# Reading an antibody interface: carbon storage regulator from Gimesia

The target is the carbon storage regulator from Gimesia: MFVISRKTNESVFINELEVTVGWIRFNKVQLIIGFDDEIAPLEDILYESTKMEIGDEISIIAVHITKDKVRLGIDAPRGTRIDRSKGPES

The starting antibody Fv, numbered sequentially along each chain: VH: EVKLVESGGGLGQPGGSLRLSCATSGFVSKFDTENWARQPPGKALEWLGFIRSELQGETTEYSASVKGRFTISRDNSQGILYLQMNTLRAEDSATYYCAREDLRRLKYWGQGTSVTVSS VL: DVLMTQTPLSLPVSLGDQASISCRFSQSHVNKKRRKRLEWYLQKSGQSPKLLIYKISNRFSGVPDRFSGSGSGTDFTLKISRVEAEDLGVYYCFQSMQVPPTFGGGTKLEIK

Structure prediction before any mutation:
Amino acid sequence: MFVISRKTNESVFINELEVTVGWIRFNKVQLIIGFDDEIAPLEDILYESTKMEIGDEISIIAVHITKDKVRLGIDAPRGTRIDRSKGPES
Amino acid sequence: EVKLVESGGGLGQPGGSLRLSCATSGFVSKFDTENWARQPPGKALEWLGFIRSELQGETTEYSASVKGRFTISRDNSQGILYLQMNTLRAEDSATYYCAREDLRRLKYWGQGTSVTVSS
Amino acid sequence: DVLMTQTPLSLPVSLGDQASISCRFSQSHVNKKRRKRLEWYLQKSGQSPKLLIYKISNRFSGVPDRFSGSGSGTDFTLKISRVEAEDLGVYYCFQSMQVPPTFGGGTKLEIK
Repeated sequence: MFVISRKTNESVFINELEVTVGWIRFNKVQLIIGFDDEIAPLEDILYESTKMEIGDEISIIAVHITKDKVRLGIDAPRGTRIDRSKGPES
Repeated sequence: EVKLVESGGGLGQPGGSLRLSCATSGFVSKFDTENWARQPPGKALEWLGFIRSELQGETTEYSASVKGRFTISRDNSQGILYLQMNTLRAEDSATYYCAREDLRRLKYWGQGTSVTVSS
Repeated sequence: DVLMTQTPLSLPVSLGDQASISCRFSQSHVNKKRRKRLEWYLQKSGQSPKLLIYKISNRFSGVPDRFSGSGSGTDFTLKISRVEAEDLGVYYCFQSMQVPPTFGGGTKLEIK
């Protein structure tokens, strides 16, 4: 599990997939999932200590939510690039 | 592990109807688009339509060849994707595949179900 | 609907040859967010299609590095540096850069 803390409008990249933290509330956070869709952005709410499955092998857990940041736990296959910056192949 | 199994193929009549099913075993993502495609014997694959994810409102899109005749729907509680085929034509004779995205790629395909529309 | 023109329709090879398959998109204007949604699939006889390449050039998990994808705009290419027997079958390009998505007409890679 990869662990990273993010504030509102900060992102983590899972290979080419961008996950952005939206609003943060008591025990929940909005995540904005960077699929390249032609309509509205894909957004969902993640509750503290719950899991969001983005693909069959990629999941995100809100490990801890404070007033101004969320600690995300990311599970992904071995060799997956997880970083705060976009990879060279995007 | 995600597996897709099509069923409901068989013999149809011109102007008639058939309903195909695609059962999904394993995880069903809130983010993934589900697709139908077909392949007439000895011919190329043809994309037919998709249904968008629940988060995108489950809207549908269709190829021009089937728009107005075919309808895609989904039962999320059972993990079943449907293709309602109305106003059947001889050219609808094909193997029909369901295909599901994972991270915006058609990673999962069923084995196909055969439809024959007699002339 | 967008036309994907795939050439050649049949590509006879000897084992060990390099193979090159082309795919051309009939429109030059696509959704900017989706401009790289070009994929390659292999369908072996009696099987369902299998994903080889996504986002023009990314090899899917388990795909050998002798497969490479390239291209931009309206012109895309799949190359196989050294054809092996397991590579035989029908190759399809697939675009979802615009709705509705479309497959190319297929290229049959076969032994001379």

All structures and binding changes here are computer predictions, not laboratory measurements.

## 1. Heavy-chain Phe27Tyr, Leu103Phe and Arg104Leu

The starting antibody is our first working design. In CDR-H1, Phe27 rests against target Glu53. In CDR-H3, Leu103 touches target Phe35 and Ile54, while Arg104 lies against Phe35 and forms a salt bridge with target Asp37.

With these swaps, the modelled complex seems far more loosely bound. No reliable pose emerges, so any explanation is inference: Leu104 cannot make a salt bridge, and a ring at 103 may crowd its site. We discard the mutant.

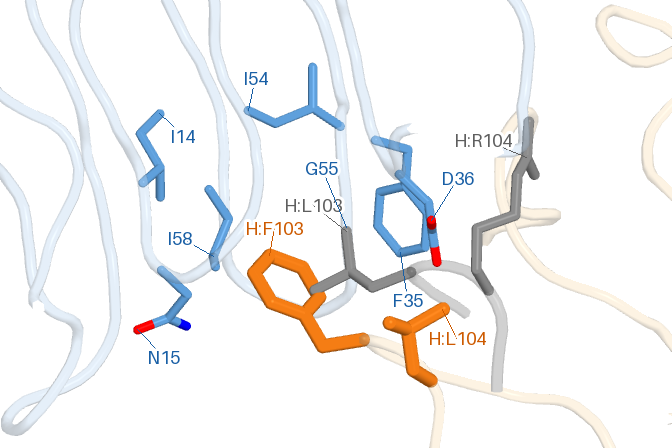
Heavy-chain Leu103Phe and Arg104Leu near target Phe35, Asp36 and Ile54, with old side chains gray, new ones orange and target residues blue. In every panel, a dashed line is a polar contact in that particular model; the text follows the consensus of the predictions, so the two can differ.

## 2. Heavy-chain Phe27Ile, Leu55Ile and Asp102Asn

Phe27 touches target Glu53, and Leu55 in CDR-H2 touches target Asp44. Asp102 in CDR-H3 hydrogen-bonds to the backbone of target Asp56, despite their like charges.

This mutant is predicted to bind far more weakly than the working design. It has no dependable pose. Relieving charge repulsion sounds helpful, but any such benefit is outweighed, perhaps by the altered shapes at 27 and 55. We keep the starting antibody.

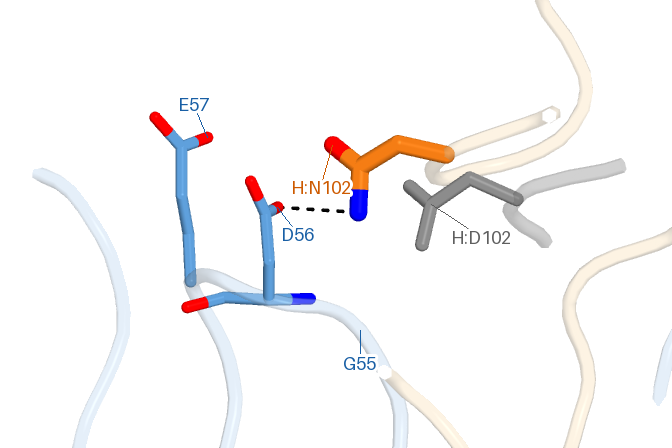
Heavy-chain Asp102Asn beside target Gly55, Asp56 and Glu57.

## 3. Heavy-chain Glu58Asp, light-chain Gln98Leu and Val99Ile

Neither Glu58 in CDR-H2 nor Gln98 in CDR-L3 touches the target consistently. Val99 sits against target Glu38.

Under these swaps, the interface is expected to become stronger. None of the new residues makes a lasting contact, so the effect is probably indirect. Heavy-chain Arg104 switches its salt bridge from target Asp37 to Glu38, heavy-chain Phe31 reaches target Glu53, and light-chain Asn31 meets target Ile39. Heavy-chain Gln56 lets go of target Asp37 and Ile39. This mutant becomes the working design.

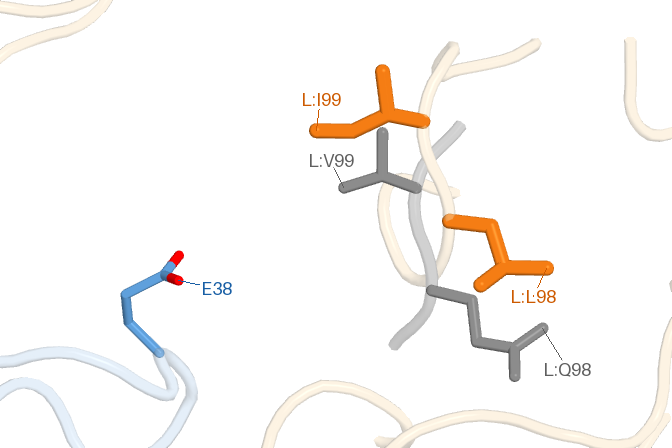
Light-chain Val99Ile and Gln98Leu, shown with target Glu38.

## 4. Heavy-chain Ser29Asp, Ser53Asn and Leu103Phe

Ser29 in CDR-H1 grazes target Glu53 and Ile54, while Ser53 in CDR-H2 has no regular partner. Leu103 now nestles against target Ile54, Gly55 and Ile58.

The predicted effect on binding is strongly unfavorable. The model cannot place the antibody convincingly. Asp29 would bring a negative charge near target Glu53, and Phe103 again appears in a weakened mutant, though neither is tested alone. We keep mutant 3.

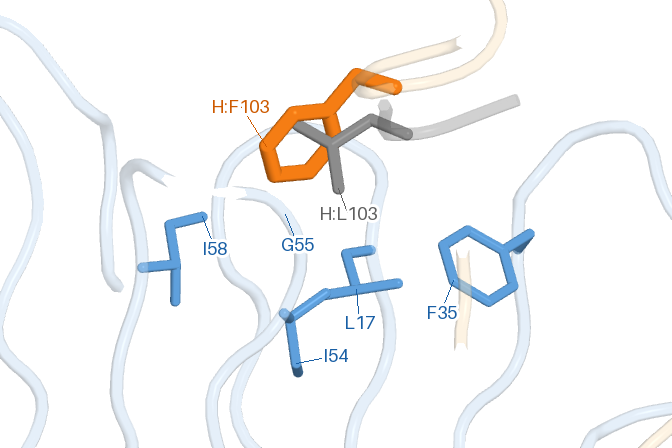
Heavy-chain Leu103Phe among target Leu17, Phe35, Ile54, Gly55 and Ile58.

## 5. Heavy-chain Gln56Glu and Asp58Glu, light-chain Arg37Lys

In CDR-H2, Gln56 touches target Leu42, and Asp58 has no consistent contact. Arg37 in CDR-L1 forms a salt bridge with target Asp37.

Predicted binding improves. Glu56 still touches Leu42, and the restored Glu58 remains unengaged. Lys37 bridges both target Asp37 and Glu38, while neighboring light-chain Lys36 settles against target Asp36 and Asp37. A better fit to this acidic loop is plausible, but the swaps share the credit. This mutant becomes the working design.

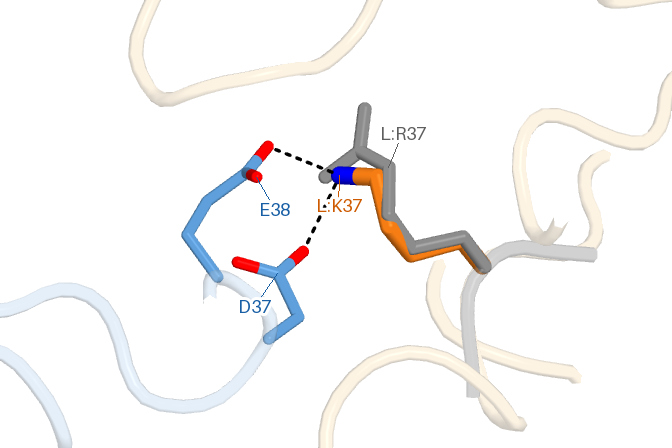
Light-chain Arg37Lys with target Asp37 and Glu38.

## 6. Heavy-chain Glu56Gln, Leu103Glu and Arg104Gly

Glu56 touches target Leu42, and Leu103 covers target Ile54, Gly55 and Ile58. Arg104 lies against target Phe35 and pairs with Glu38.

With these swaps, the predicted complex seems much more loosely bound. The antibody docks differently: Glu103 pairs with target Arg25 and Lys28, Gln56 moves to target Ile32 and Pro41, and Gly104 only brushes target Glu43. Putting charge on a hydrophobic patch while deleting a salt bridge probably undermines the original pose. We keep mutant 5.

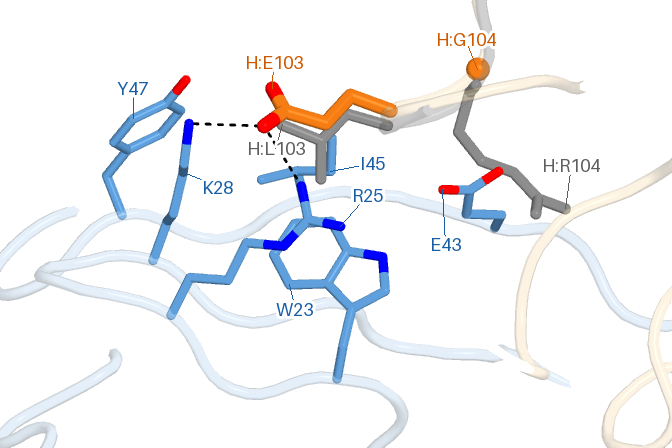
Heavy-chain Leu103Glu and Arg104Gly with target Trp23, Arg25, Lys28 and Glu43, the old binder overlaid on the new pose.

## 7. Heavy-chain Glu56Gln, light-chain Lys36Arg and Lys37Arg

Glu56 touches target Leu42. In CDR-L1, Lys36 pairs with target Asp36, and Lys37 with target Asp37 and Glu38.

This mutant is predicted to bind far more weakly than the working design. Arg36 leaves the acidic loop and merely grazes target Glu89. Arg37 keeps Asp37 but loses Glu38, as does heavy-chain Arg104, and Gln56 hydrogen-bonds to target Asp37. The charges on CDR-L1 are unchanged, so side-chain shape may matter, especially at 36. We discard these swaps.

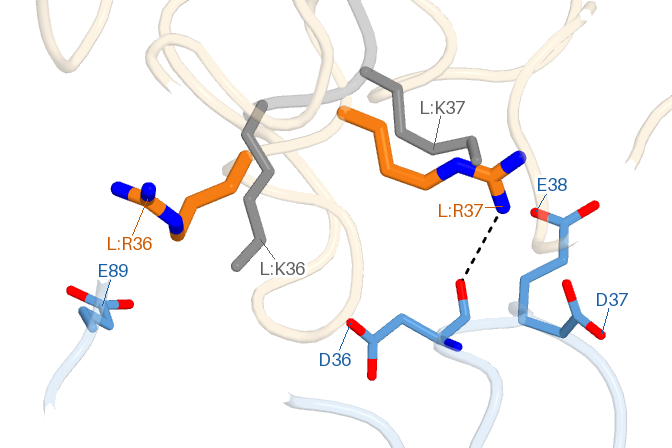
Light-chain Lys36Arg and Lys37Arg with target Asp36, Asp37, Glu38 and Glu89.

## 8. Heavy-chain Phe31Val, Asp102His and Tyr108His

Phe31 in CDR-H1 sits among target Ile33, Phe35, Leu42, Met52, Glu53 and Ile54. Asp102 and Tyr108, both in CDR-H3, hydrogen-bond to target Asp56.

Under these swaps, the interface is expected to become much weaker. Both histidines hydrogen-bond to Asp56, but Val31 no longer reaches Met52 or Glu53, and heavy-chain Leu103 loses target Ile54 and Ile58. Valine probably underfills the hydrophobic site. The working design stays.

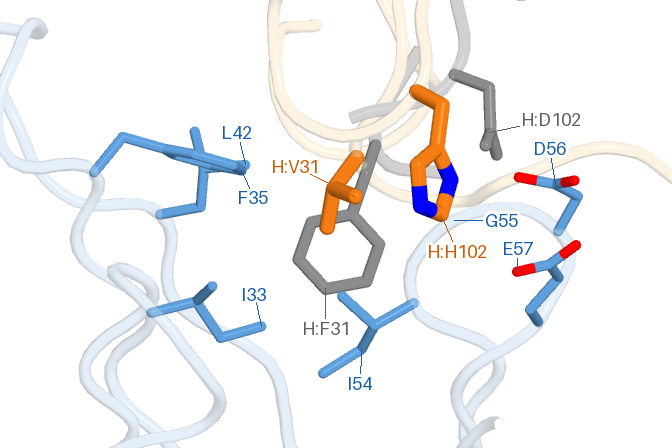
Heavy-chain Phe31Val and Asp102His with target Ile33, Phe35, Leu42, Ile54 and Asp56.

## 9. Heavy-chain Ser29Thr and Phe31Tyr, light-chain Lys55Tyr

Ser29 now hydrogen-bonds to the backbone of target Glu53, and Phe31 fills its hydrophobic site. Lys55 in CDR-L2 pairs with target Asp36 and touches Asp37.

The computed effect on binding is highly unfavorable. Thr29 touches Glu53 without the hydrogen bond. Tyr31 hydrogen-bonds to target Asp44 but loses Phe35, Met52 and Glu53, suggesting that its hydroxyl draws the ring out of place. Tyr55 touches target Glu16 and Asp36 but cannot form a salt bridge. We discard the mutant.

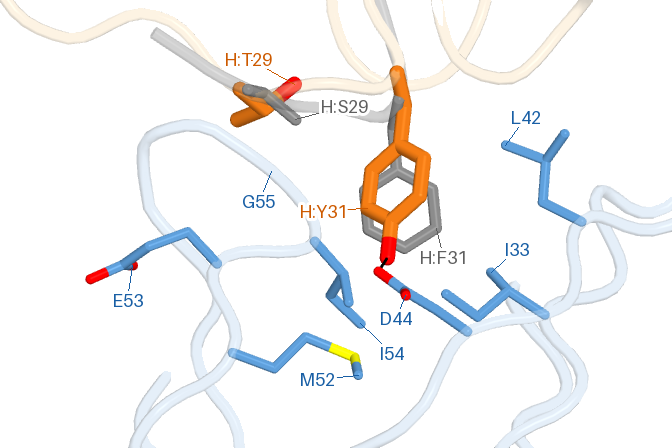
Heavy-chain Phe31Tyr and Ser29Thr with target Ile33, Leu42, Asp44, Met52 and Glu53.

## 10. Heavy-chain Phe27Tyr, Glu56Phe and Lys107Tyr

Phe27 lies across target Glu53, Gly55 and Asp56, and Glu56 touches target Leu42. Lys107 in CDR-H3 forms a salt bridge with target Asp56.

Predicted binding suffers badly. The pose shifts, with Phe56 reaching target Leu17, Ile33, Gly34, Leu42 and Ile54 while both new tyrosines lose steady contact. The new hydrophobic burial apparently cannot repay what is lost around target Asp56. We keep the working design.

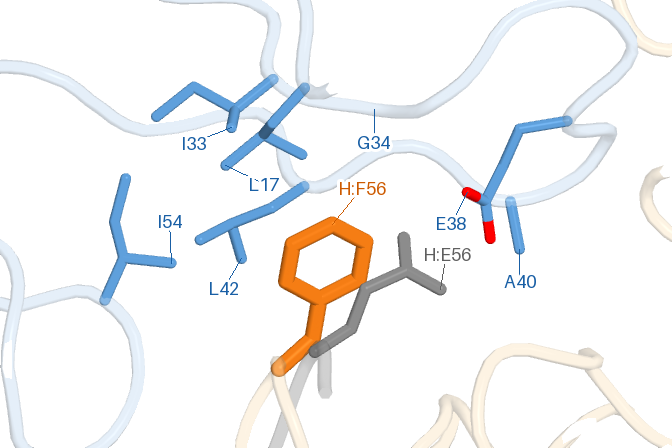
Heavy-chain Glu56Phe with target Leu17, Ile33, Leu42 and Ile54, the old binder overlaid on the new pose.

## 11. Heavy-chain Tyr108Leu, light-chain Asn31Met and Lys55Arg

Tyr108 touches and hydrogen-bonds to target Asp56. Asn31 in CDR-L1 rests on target Ile39, and Lys55 engages target Asp36 and Asp37.

With these swaps, the modelled complex seems far more loosely bound. Leu108 touches Asp56 but cannot hydrogen-bond through its side chain, Met31 leaves Ile39, and Arg55 keeps only the Asp36 salt bridge. Several modest losses may be adding up. We discard the mutant.

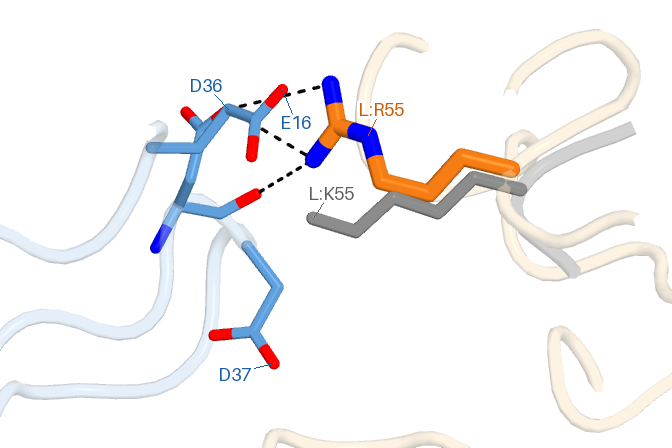
Light-chain Lys55Arg with target Glu16, Asp36 and Asp37.

## 12. Heavy-chain Phe31Leu, Leu55Arg and Lys107Gln

Phe31 occupies the site around target Ile33, Phe35 and Ile54. Leu55 touches target Leu42 and Asp44, and Lys107 pairs with target Asp56.

This mutant is expected to bind much more weakly than the working design. Its pose is too uncertain to read. Leucine may fill the site less well than a flat ring, and Gln107 gives up a charge. Any attraction between Arg55 and target Asp44 does not rescue it, and we move on without these swaps.

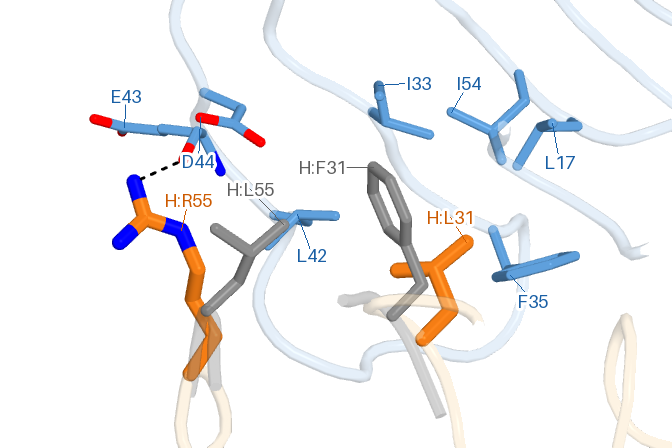
Heavy-chain Phe31Leu and Leu55Arg with target Ile33, Phe35, Leu42, Asp44 and Ile54.

## 13. Heavy-chain Asp102Glu and Arg104Gln, light-chain Lys33Thr

Asp102 hydrogen-bonds to the backbone of target Asp56. Arg104 touches target Phe35 and pairs with Glu38, which Lys33 in CDR-L1 also touches.

Under these swaps, the predicted interface becomes far weaker. No trustworthy pose is found. Removing positive charges beside Glu38 is a likely cause, and the longer Glu102 may also misplace its carboxylate. The working design stays.

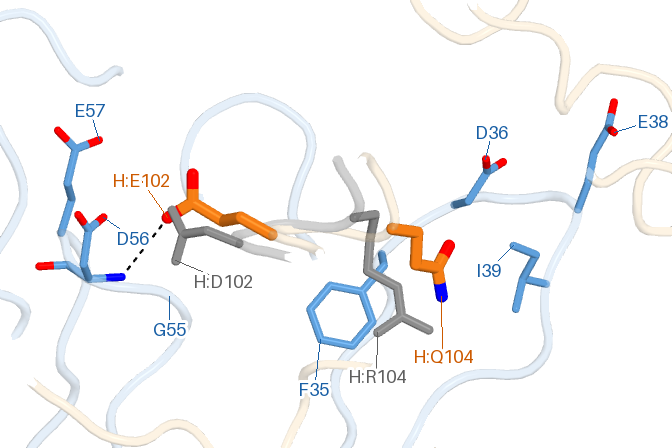
Heavy-chain Arg104Gln and Asp102Glu with target Phe35, Glu38 and Asp56.

## 14. Light-chain Lys37Arg, Phe60Leu and Ile99Val

Lys37 bridges target Asp37 and Glu38. Phe60 in CDR-L2 and Ile99 in CDR-L3 make no lasting contact.

These swaps have essentially no effect on predicted binding. Arg37 keeps both salt bridges, and Leu60 and Val99 stay off the target. Heavy-chain Ser29 loses its hydrogen bond without evident cost. Position 37 seems to accept either basic residue, which points to the other swaps in mutant 7 as the likelier problem there. With no gain, we keep mutant 5.

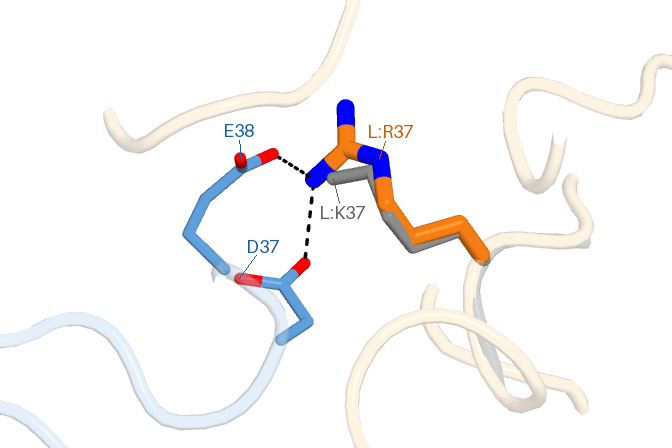
Light-chain Lys37Arg beside target Asp37 and Glu38.

## 15. Heavy-chain Leu55Ile, Glu56Leu and Asp102Thr

Leu55 and Glu56 both touch target Leu42, and Leu55 also meets target Asp44. Asp102 holds the backbone of target Asp56.

Predicted binding suffers severely. The model settles on no credible pose, so contacts cannot explain the result. As in mutant 2, a side chain branched near the backbone at 55 accompanies the loss of Asp102, and either could be responsible. We discard the mutant.

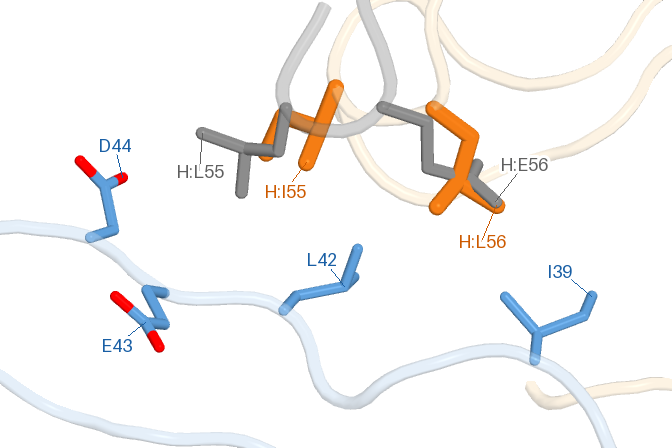
Heavy-chain Leu55Ile and Glu56Leu with target Ile39, Leu42, Glu43 and Asp44.

## 16. Heavy-chain Leu55Val and Leu103Tyr, light-chain Arg34Lys

Leu55 touches target Leu42 and Asp44, and Leu103 covers target Ile54, Gly55 and Ile58. Arg34 in CDR-L1 pairs with target Glu38 and lies against Ile39.

With these swaps, the computed complex seems much more loosely bound. Val55 retains only Leu42, Tyr103 moves to target Leu17 and Phe35, and Lys34 just skims Glu38. Valine and lysine may lack the reach, while a ring seems ill suited to leucine's place at 103. The working design stays.

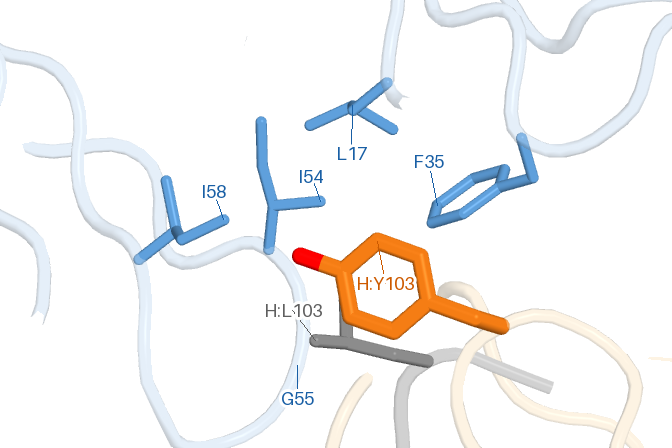
Heavy-chain Leu103Tyr among target Leu17, Phe35, Ile54, Gly55 and Ile58.

## 17. Heavy-chain Ser29Ala and Lys107Asn, light-chain Arg34Leu

Ser29 hydrogen-bonds to the backbone of target Glu53. Lys107 pairs with target Asp56, and Arg34 with target Glu38.

This mutant is predicted to bind far more weakly than the working design. The pose shifts, Ala29 and Asn107 disengage, and Leu34 scarcely reaches Glu38. Heavy-chain Arg104 loses its salt bridge too. Removing positive charge from both chains probably loosens the hold on this acidic surface. We discard the mutant.

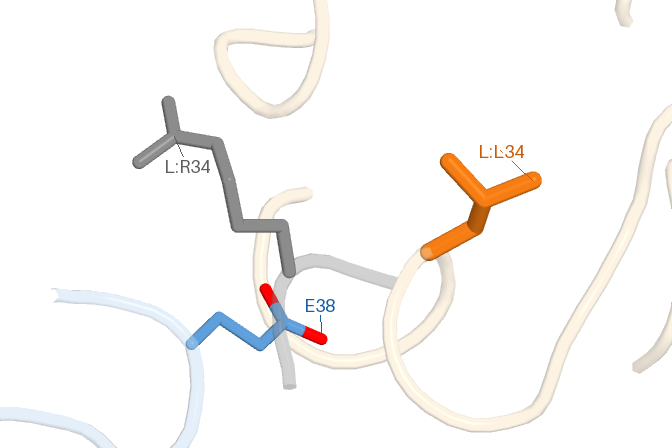
Light-chain Arg34Leu with target Glu38, the old binder overlaid on the new pose.

## The resulting design

Mutant 5 is the best overall, with a confidently modelled interface and much stronger predicted binding than the start. It carries heavy-chain Gln56Glu and light-chain Arg37Lys, Gln98Leu and Val99Ile.

Its sequence is: VH: EVKLVESGGGLGQPGGSLRLSCATSGFVSKFDTENWARQPPGKALEWLGFIRSELEGETTEYSASVKGRFTISRDNSQGILYLQMNTLRAEDSATYYCAREDLRRLKYWGQGTSVTVSS VL: DVLMTQTPLSLPVSLGDQASISCRFSQSHVNKKRRKKLEWYLQKSGQSPKLLIYKISNRFSGVPDRFSGSGSGTDFTLKISRVEAEDLGVYYCFQSMLIPPTFGGGTKLEIK

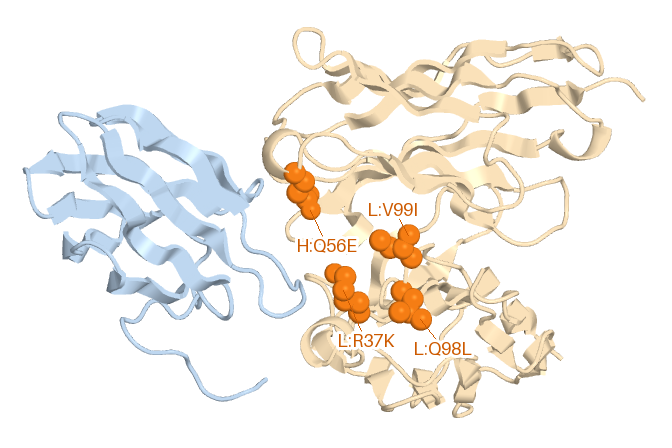
The whole final complex, with the target pale blue, the binder pale orange and side chains that differ from the start as orange spheres.

## What this target wants from a binder

The predictions favor a hydrophobic center flanked by positive charges, although every mutant combines swaps, so individual preferences remain inferences.

At the center, they favor heavy-chain Phe31 against target Ile33, Phe35, Leu42, Met52 and Ile54, with heavy-chain Leu103 on target Ile54 and Ile58, and heavy-chain Leu55 on target Leu42.

For the acidic target loop from Asp36 to Glu38, they favor heavy-chain Arg104 and light-chain Arg34, Lys36 and Lys55, with lysine or arginine at light-chain 37. Around target Asp56, they favor heavy-chain Phe27 for packing, Lys107 for a salt bridge, and Tyr108 and Asp102 for hydrogen bonds, despite the latter's charge.

They disfavor mutants that shrink or add a hydroxyl to heavy-chain Phe31, put a ring or an acid at heavy-chain 103, or strip away the basic residues. Even lysine and arginine are not always interchangeable. The predicted gains come from modest changes at the rim that leave the central side chains intact.